Eighteen Residues of Context: Redesigning a Nanobody Against an ArsR Family Regulator

The target is an ArsR family transcriptional regulator from Campylobacteraceae, a member of a family of DNA-binding proteins that switch genes on and off. The sequence used here may be only one domain of it.

Target sequence: MVLNLTNSLQIYKKLLGEKKVEIIEFLATSPDKYGFINLTIDEICKATNSSKPTVIDTLALLRKKGVMKRIKNGVYKLTL

The binder is a nanobody, numbered sequentially along the chain shown rather than by an antibody scheme.

Starting nanobody: QVQLQESGGGLVQAGGSLRLSCKASGITVDEYKMTWYRQAPGKERELVALILNNGHSKTVDSVKGRFTISRDNVQNTVYLEMNNLKPEDTAVYYCNARNAFYDPDYWGQGTQVTVSS

The predicted pose of the binder on its target:
Amino acid sequence: MVLNLTNSLQIYKKLLGEKKVEIIEFLATSPDKYGFINLTIDEICKATNSSKPTVIDTLALLRKKGVMKRIKNGVYKLTL
Amino acid sequence: QVQLQESGGGLVQAGGSLRLSCKASGITVDEYKMTWYRQAPGKERELVALILNNGHSKTVDSVKGRFTISRDNVQNTVYLEMNNLKPEDTAVYYCNARNAFYDPDYWGQGTQVTVSS
């Protein structure tokens, strides 16, 4: 995490909780060269040491807000 | 034909180190999510580490700080560097390759790692 993002990161942590921010940051760095995130829910859980309900809630929030689309099971795309 | 060939397993005393290799043919490792799994007798296969197409990698908490996954695109090989090995790390280690769209998962045949106390 770069130091010039510290205020924004703290705001996001207050709004969403630290674990959801961690999951979002991981997903944001995960797209391949075609823009696809190739991660199952179990892989996200284990890579971020997060509970399955927390990962599912985070994915649902991103999809509800229109910033991520589920292409198929285990494949997502950011729609920023 | 796609093949994943694991190597580098063996018998090592607790506290020791091993480096596993997964050499791929028929695919290029940087176009796949490459994953190491392990399976101990009587247990389910479990994730150990993954390296994404873009080169970012993660390890699970139980091996964090001890295991490192890496990729050499020139040799078309993925490595698992294992340090400070413990008896609970004893398992068959499998290499897996997954692409989002075109192929089913590819699996190697596994390499045995045995850590004696």

Every structure and effect described here was computed: the effects come from how a structure prediction model scored the interface, and no experiment has confirmed them.

In the starting model, the nanobody gripped the target with all three CDRs and some framework. In CDR1, Glu31 formed a salt bridge with the target's Lys33, while the binder's own Lys33 paired with the target's Glu43 and hydrogen-bonded to the backbone of Asn38. In CDR2, Leu50 and Leu52 lay against Glu43, Ser30 and Leu39, and Asn54 and His56 hydrogen-bonded to backbone in the stretch from Thr29 to Pro31. In CDR3, Arg98 held Asn38 and the backbone of Gly74, and Phe101 filled a greasy patch made by Phe36, Ile71 and Val75.

The first candidate carried p.Leu50Val. Leu50, in CDR2, rested against the target's Glu43. Comment attached to p.Leu50Val: predicted to hurt binding, and by a large margin. The baseline stayed as it was. The model no longer settled on a dependable placement, so the new contacts cannot be read. Valine is smaller, and may simply cover too little surface here.

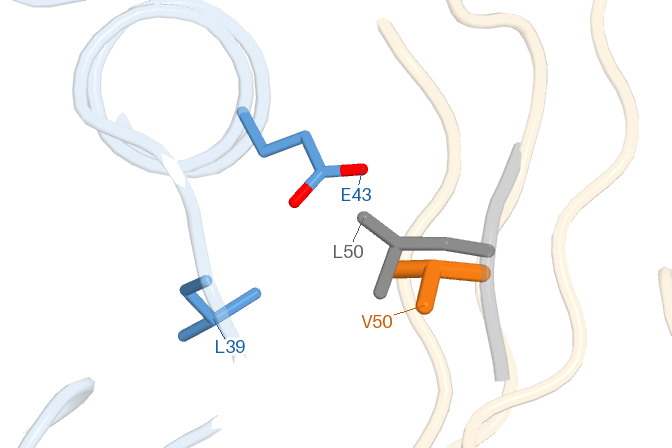
Close-up of p.Leu50Val, with the old side chain in gray, the new one in orange and the target's Leu39 and Glu43 in blue. Throughout, dashed lines are the polar contacts of just the one model drawn; the text follows the consensus of the predictions, so the two can differ.

The next candidate carried p.Asn53Asp, also in CDR2, where Asn53 lay against the target's Asp32. The variant was predicted to associate about as readily as the baseline, which was kept. Asp53 stayed beside Asp32, a like charge, but its side chain also gained a hydrogen bond to the backbone of the target's Lys33. Those two effects may have roughly cancelled.

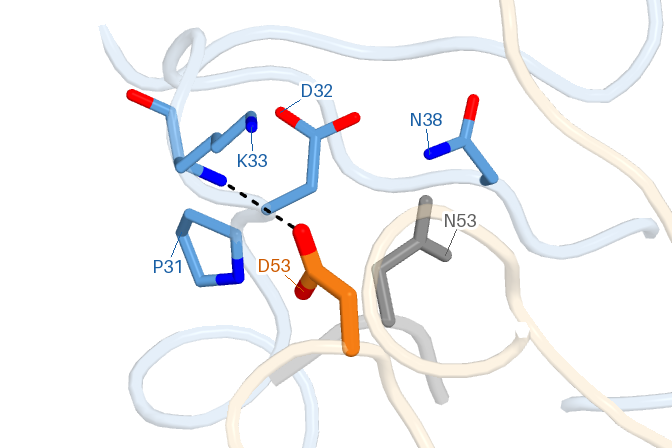
Close-up of p.Asn53Asp beside the target's Pro31, Asp32, Lys33 and Asn38.

The same position was then changed to alanine, p.Asn53Ala, replacing the Asn53 that lay against Asp32. With it, the complex was predicted to be much tighter, and this candidate became the new baseline. Ala53 made only marginal contact with Asp32. One plausible reading is that a small side chain avoids burying a polar group that had found no hydrogen bond there.

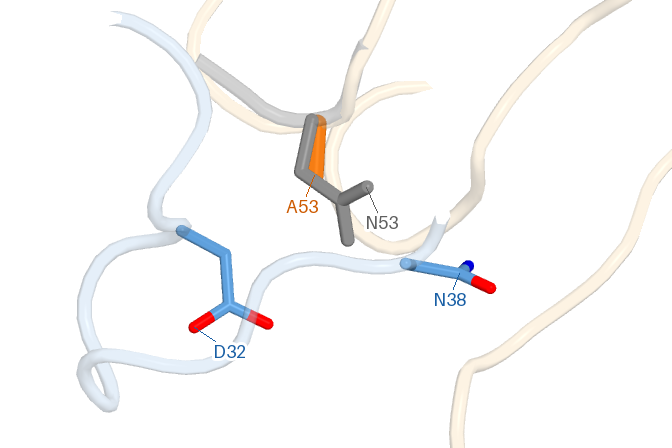
Close-up of p.Asn53Ala beside the target's Asp32 and Asn38.

Two changes came together in the next candidate: p.Glu31Lys in CDR1 and p.Leu50Thr in CDR2. Glu31 had its salt bridge with the target's Lys33, and Leu50 its packing against Glu43. Swap in both and the binder ended up, by prediction, far weaker than the baseline, which stood. No trustworthy placement emerged. Lysine at 31 would set like charges against each other, and threonine is smaller and more polar than leucine, but the pair cannot be separated.

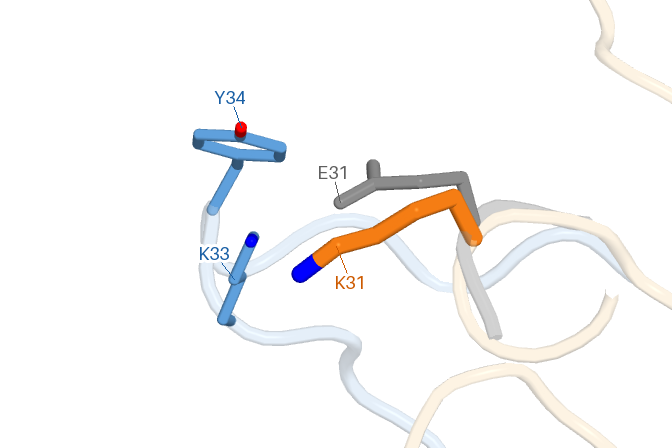
Close-up of p.Glu31Lys, laid onto the earlier design's pose, near the target's Lys33 and Tyr34.

Another candidate combined p.Lys33Glu, p.Leu52Gln and p.Arg98Leu. The binder's Lys33 paired with Glu43 and touched Asn38, Leu52 packed on Ser30 and Leu39, and Arg98 hydrogen-bonded to Asn38 through both side chain and backbone. Think of this trio as a severe predicted downgrade to binding; the baseline was unchanged. The model found no reliable pose. Glutamate facing Glu43 would be expected to repel it, though any of the three changes could have contributed.

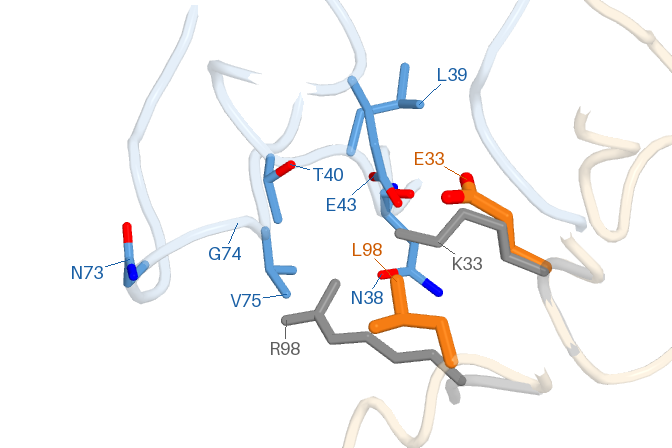
Close-up of p.Arg98Leu and p.Lys33Glu, laid onto the earlier design's pose, near target residues including Asn38, Glu43 and Gly74.

Next came p.Asn54Asp alone. In the baseline, the side chain of Asn54 in CDR2 hydrogen-bonded to the backbone of Thr29, Ser30 and Pro31, and also packed on Pro31. Comment attached to p.Asn54Asp: predicted to hurt binding badly. The baseline held. The placement was too uncertain to show what replaced those bonds. The added negative charge, in a region that includes the target's Asp32, is a likely culprit.

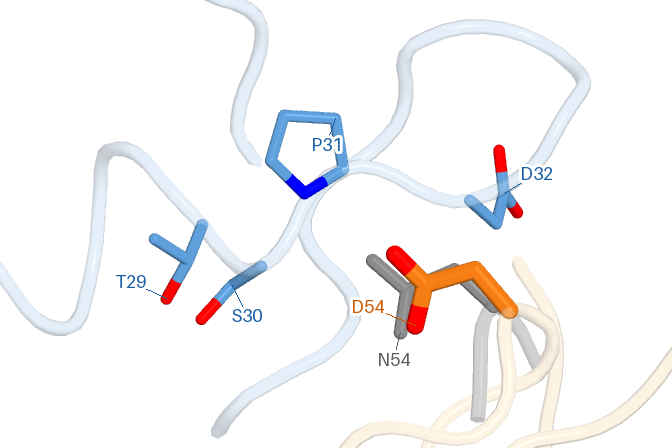
Close-up of p.Asn54Asp near the target's Thr29, Ser30, Pro31 and Asp32.

The following candidate paired p.Asn54Asp with p.Lys33Arg. At stake were the same backbone hydrogen bonds from Asn54, plus the binder Lys33's salt bridge with Glu43 and its hydrogen bond to the backbone of Asn38. This variant was predicted to associate far less readily than the baseline, which remained. Again the model gave no dependable pose. Since p.Asn54Asp had fared just as poorly alone, it could account for the result, leaving the arginine's effect unknown.

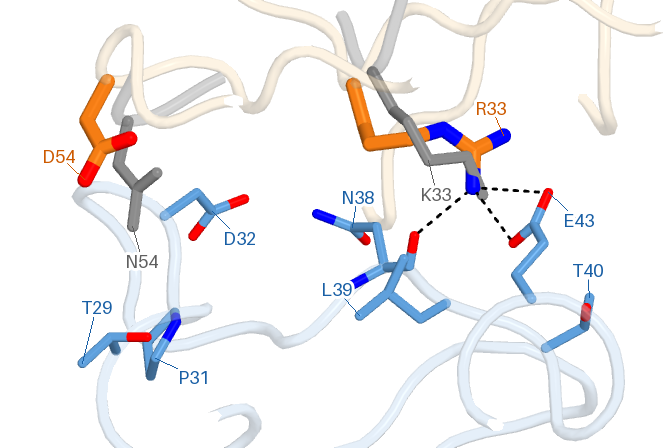
Close-up of p.Lys33Arg and p.Asn54Asp near target residues including Thr29, Asp32, Asn38 and Glu43.

The arginine returned with a different partner: p.Lys33Arg and p.Lys58Tyr. Lys58, at the end of CDR2, packed on the target's Phe26 and Ala47, while the binder's Lys33 held Glu43 and Asn38. With both introduced, the complex was predicted to be plainly weaker, and the baseline was kept. Arg33 preserved the salt bridge and the backbone hydrogen bond but lost its packing on Asn38 and Glu43. Tyr58 touched the same two residues as before. Poorer packing by the bulkier Arg33 may have mattered, but the changes were not tested apart.

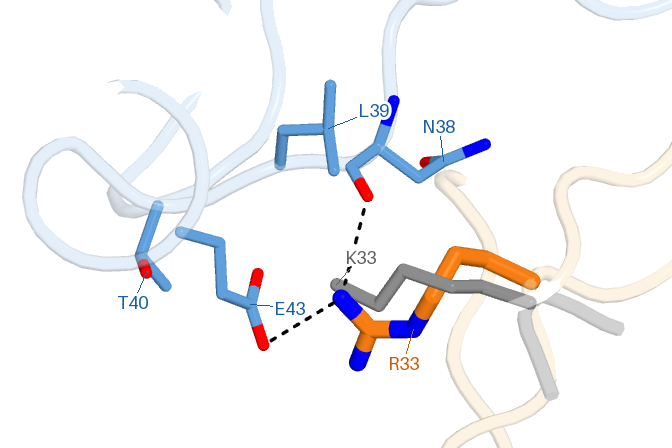
Close-up of p.Lys33Arg near the target's Asn38, Leu39, Thr40 and Glu43.

A single change in CDR3 followed, p.Arg98Ile. Arg98 hydrogen-bonded to Asn38 with its side chain and again with its backbone. Swap in p.Arg98Ile and the binder ended up, by prediction, much weaker. The baseline stood. The pose was not reliable enough to list contacts, but the simplest inference is that isoleucine's side chain cannot form the polar bond that arginine made with Asn38.

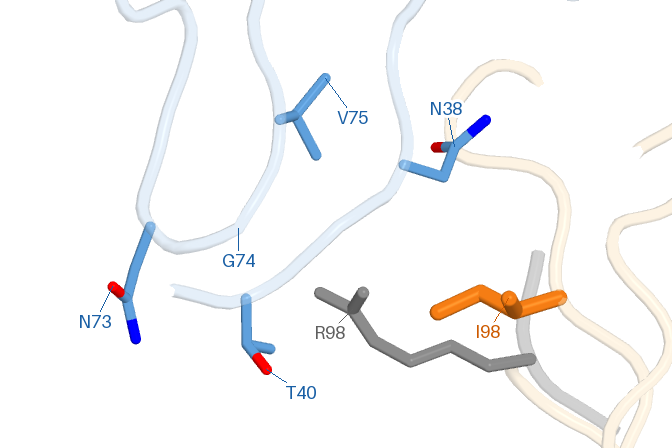
Close-up of p.Arg98Ile near the target's Asn38, Thr40, Asn73, Gly74 and Val75.

Position 98 was then changed to glutamine together with a change at 50: p.Arg98Gln and p.Leu50Phe. The residues being replaced were the Arg98 that bonded to Asn38 and the Leu50 that lay on Glu43. Think of this pair as a large predicted downgrade to binding; it was not carried forward. This time the pose was readable. Phe50 spread onto Phe26, Leu39 and Ala47 and left Glu43, while Gln98 kept only its backbone hydrogen bond to Asn38. Losing the side-chain bond and the positive charge may have outweighed the extra greasy contact.

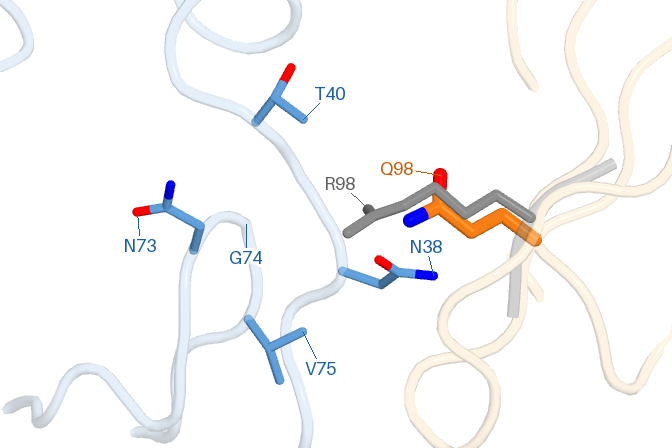
Close-up of p.Arg98Gln near the target's Asn38, Thr40, Asn73, Gly74 and Val75.

The next candidate held p.Asn54Arg and p.Lys58Tyr. Asn54 bonded to the backbone of Thr29, Ser30 and Pro31, and Lys58 packed on Phe26 and Ala47. Comment attached to the pair: predicted to hurt binding strongly. The baseline did not move. Arg54 kept a hydrogen bond to the backbone of Pro31 and reached Asp32, but lost those to Thr29 and Ser30. Tyr58 again kept the old contacts. The lost hydrogen bonds probably contributed, though they hardly seem enough to explain so large a drop.

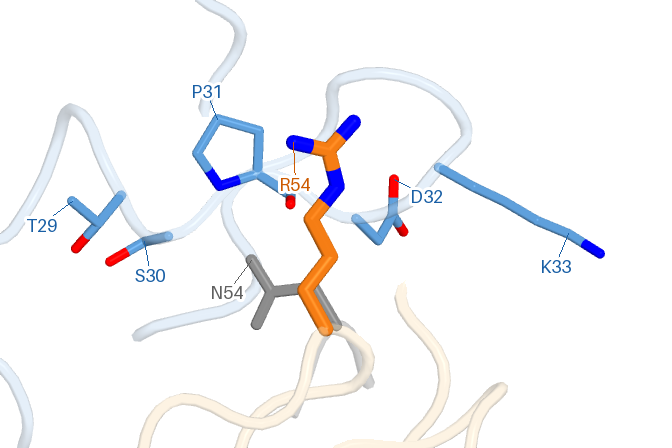
Close-up of p.Asn54Arg near the target's Thr29, Ser30, Pro31, Asp32 and Lys33.

Then came p.Lys33Arg with p.Leu52His. The binder's Lys33 had its salt bridge with Glu43, and Leu52 nestled against Ser30 and Leu39. The variant was predicted to associate far less readily than the baseline, which was retained. No firm placement emerged. Histidine is more polar than leucine and probably suits Leu39 less well, but the arginine may share the blame.

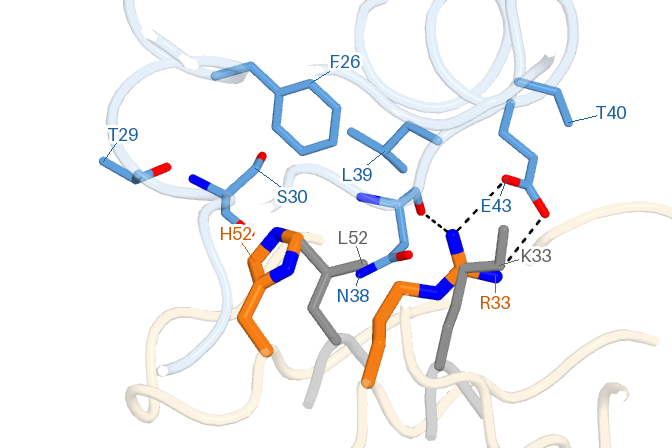
Close-up of p.Lys33Arg and p.Leu52His near target residues including Ser30, Leu39 and Glu43.

A close relative kept p.Leu52His but used p.Lys33Gln, at the same two contact points: Glu43 and Asn38 for the binder's Lys33, Ser30 and Leu39 for Leu52. With these changes the complex was predicted to be much weaker, and the baseline stayed. Once more the pose was unreliable. Glutamine carries no charge, so it could not form a salt bridge with Glu43, which may have added to any cost of the histidine.

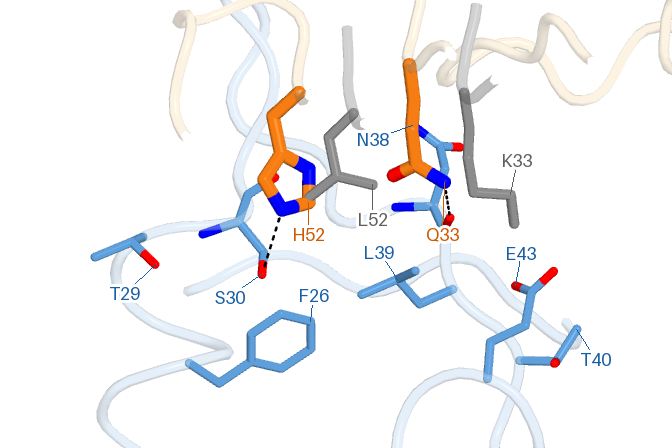
Close-up of p.Leu52His and p.Lys33Gln near target residues including Ser30, Leu39 and Glu43.

The next candidate carried only p.Lys58Arg, at the CDR2 position that packed on Phe26 and Ala47. Swap in p.Lys58Arg and the binder ended up, by prediction, plainly stronger. It became the new baseline. Arg58 touched the same two residues as lysine had, so the contacts do not explain the gain. Arginine's broad, flat end group may suit the aromatic Phe26 better, but that is only a guess.

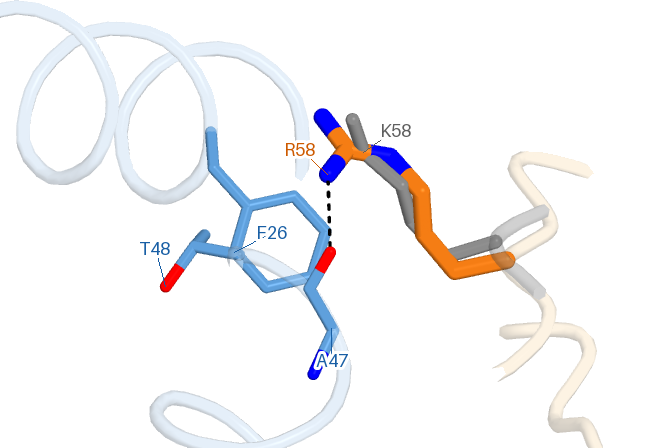
Close-up of p.Lys58Arg near the target's Phe26, Ala47 and Thr48.

Three changes then arrived together: p.His56Val in CDR2, and p.Ala100Gln and p.Pro104Glu in CDR3. His56 by now made only glancing contact with Thr29. Ala100 packed on Asn38 and Val75 and bonded through its backbone to Lys72. Pro104 had no lasting contact with the target. Think of this set as a plain predicted upgrade to binding, and it became the baseline. Val56 now packed on Thr29. Gln100 kept the backbone bond to Lys72, added one to Asn38, and used its side chain to bond to the backbone of Gly74. Glu104 still touched nothing steadily. Gln100's added polar reach is a reasonable explanation, but the three were never separated.

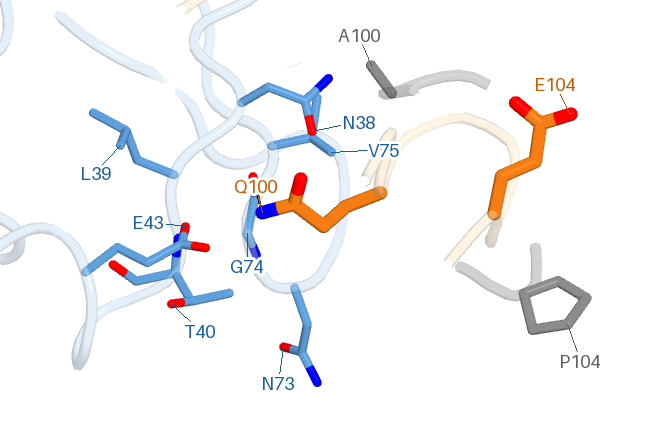
Close-up of p.Ala100Gln and p.Pro104Glu near target residues including Asn38, Lys72 neighbor Asn73, Gly74 and Val75.

CDR3 changed again with p.Asn99Phe and p.Phe101Trp. Asn99 hydrogen-bonded to Asn38, and Phe101 packed on Phe36, Ile71 and Val75 while its backbone bonded to Lys72. Comment attached to the pair: predicted to hurt binding severely. The baseline was kept. Phe99 barely reached Asn38, and Trp101 held on to Phe36 alone. Arg98's salt bridge with Glu43 also vanished. Two larger aromatic side chains may have been too bulky for this part of the site, though which did more harm is unclear.

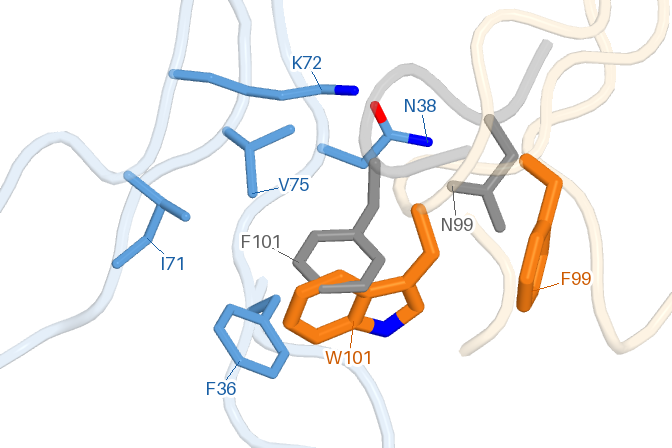
Close-up of p.Phe101Trp and p.Asn99Phe near the target's Phe36, Asn38, Ile71, Lys72 and Val75.

Position 53 was revisited with p.Ala53Leu, replacing the small alanine that sat lightly near Asp32. The variant was predicted to associate less readily than the baseline, by a plain margin, so the alanine remained. Leu53 did pack on Asp32, but a greasy side chain against a charged one is a poor match, which may be why the extra contact did not pay.

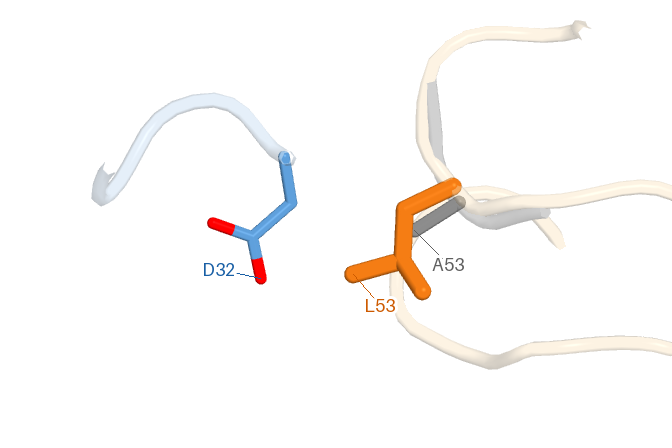
Close-up of p.Ala53Leu near the target's Asp32.

Another candidate joined p.Val29Ile in CDR1 with p.Phe101Leu in CDR3. Val29 had no steady contact with the target, while Phe101 covered Phe36, Ile71 and Val75 and bonded through its backbone to Lys72. With both introduced, the complex was predicted to be plainly tighter, and the pair was adopted. Leu101 kept Phe36, Val75 and the backbone bond but let go of Ile71, and Ile29 still touched nothing steadily. A few contacts elsewhere were lost too, so the contacts do not explain the gain. Leucine may fit this greasy patch with less bulk.

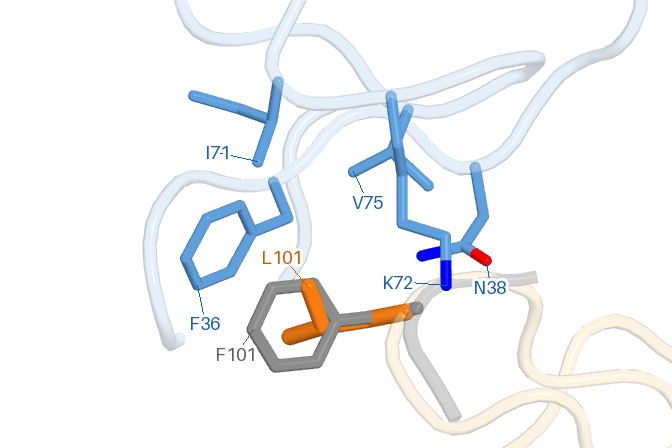
Close-up of p.Phe101Leu near the target's Phe36, Asn38, Ile71, Lys72 and Val75.

That last candidate was the best of the series, predicted to bind far better than the starting nanobody. It differed from the start by p.Val29Ile, p.Asn53Ala, p.His56Val, p.Lys58Arg, p.Ala100Gln, p.Phe101Leu and p.Pro104Glu.

Best design: QVQLQESGGGLVQAGGSLRLSCKASGITIDEYKMTWYRQAPGKERELVALILANGVSRTVDSVKGRFTISRDNVQNTVYLEMNNLKPEDTAVYYCNARNQLYDEDYWGQGTQVTVSS

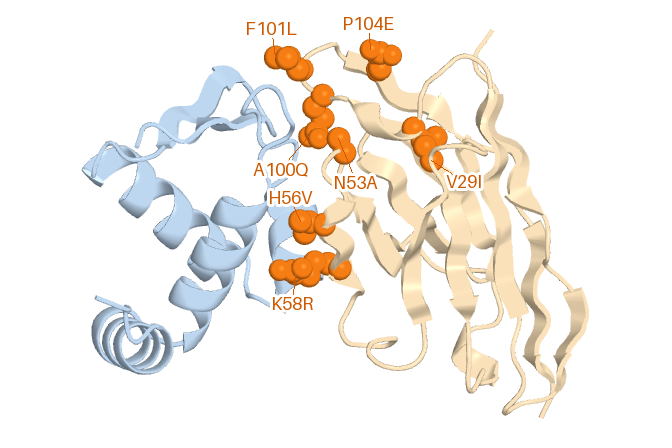
The whole final complex, with the target in pale blue, the binder in pale orange and the side chains that differ from the start shown as orange spheres.

What does this target want from a binder? The predictions favored matching its charges. The target's Glu43 sat at the center, and the final model met it with positive side chains at binder positions 33 and 98, while Glu31 answered the target's Lys33 and Asp103 its Lys72. Arginine at 98 looked hard to replace: isoleucine alone was costly, and leucine and glutamine fared badly in combinations. Lysine at 33 looked best kept, but its replacements always came with other changes, so that lesson is less certain.

In CDR2, the predictions favored leucine at 50, where even valine was costly, and probably leucine at 52, though that position was never tested alone. Asparagine at 54 suited the exposed backbone from Thr29 to Pro31, and aspartate there was costly by itself. Position 53, beside Asp32, favored something small: alanine outdid asparagine, aspartate brought no gain over asparagine, and leucine was worse than alanine. Arginine was favored over lysine at 58, against Phe26 and Ala47.

In CDR3, the patch around Phe36 and Val75 called for a greasy side chain at 101. Leucine did well there and tryptophan poorly, each alongside another change. Glutamine at 100 and valine at 56 belonged to a helpful set, but their separate shares are unknown. The things to avoid, then, are trimming Leu50, placing a negative charge at 54, giving up Arg98, and adding greasy bulk beside Asp32.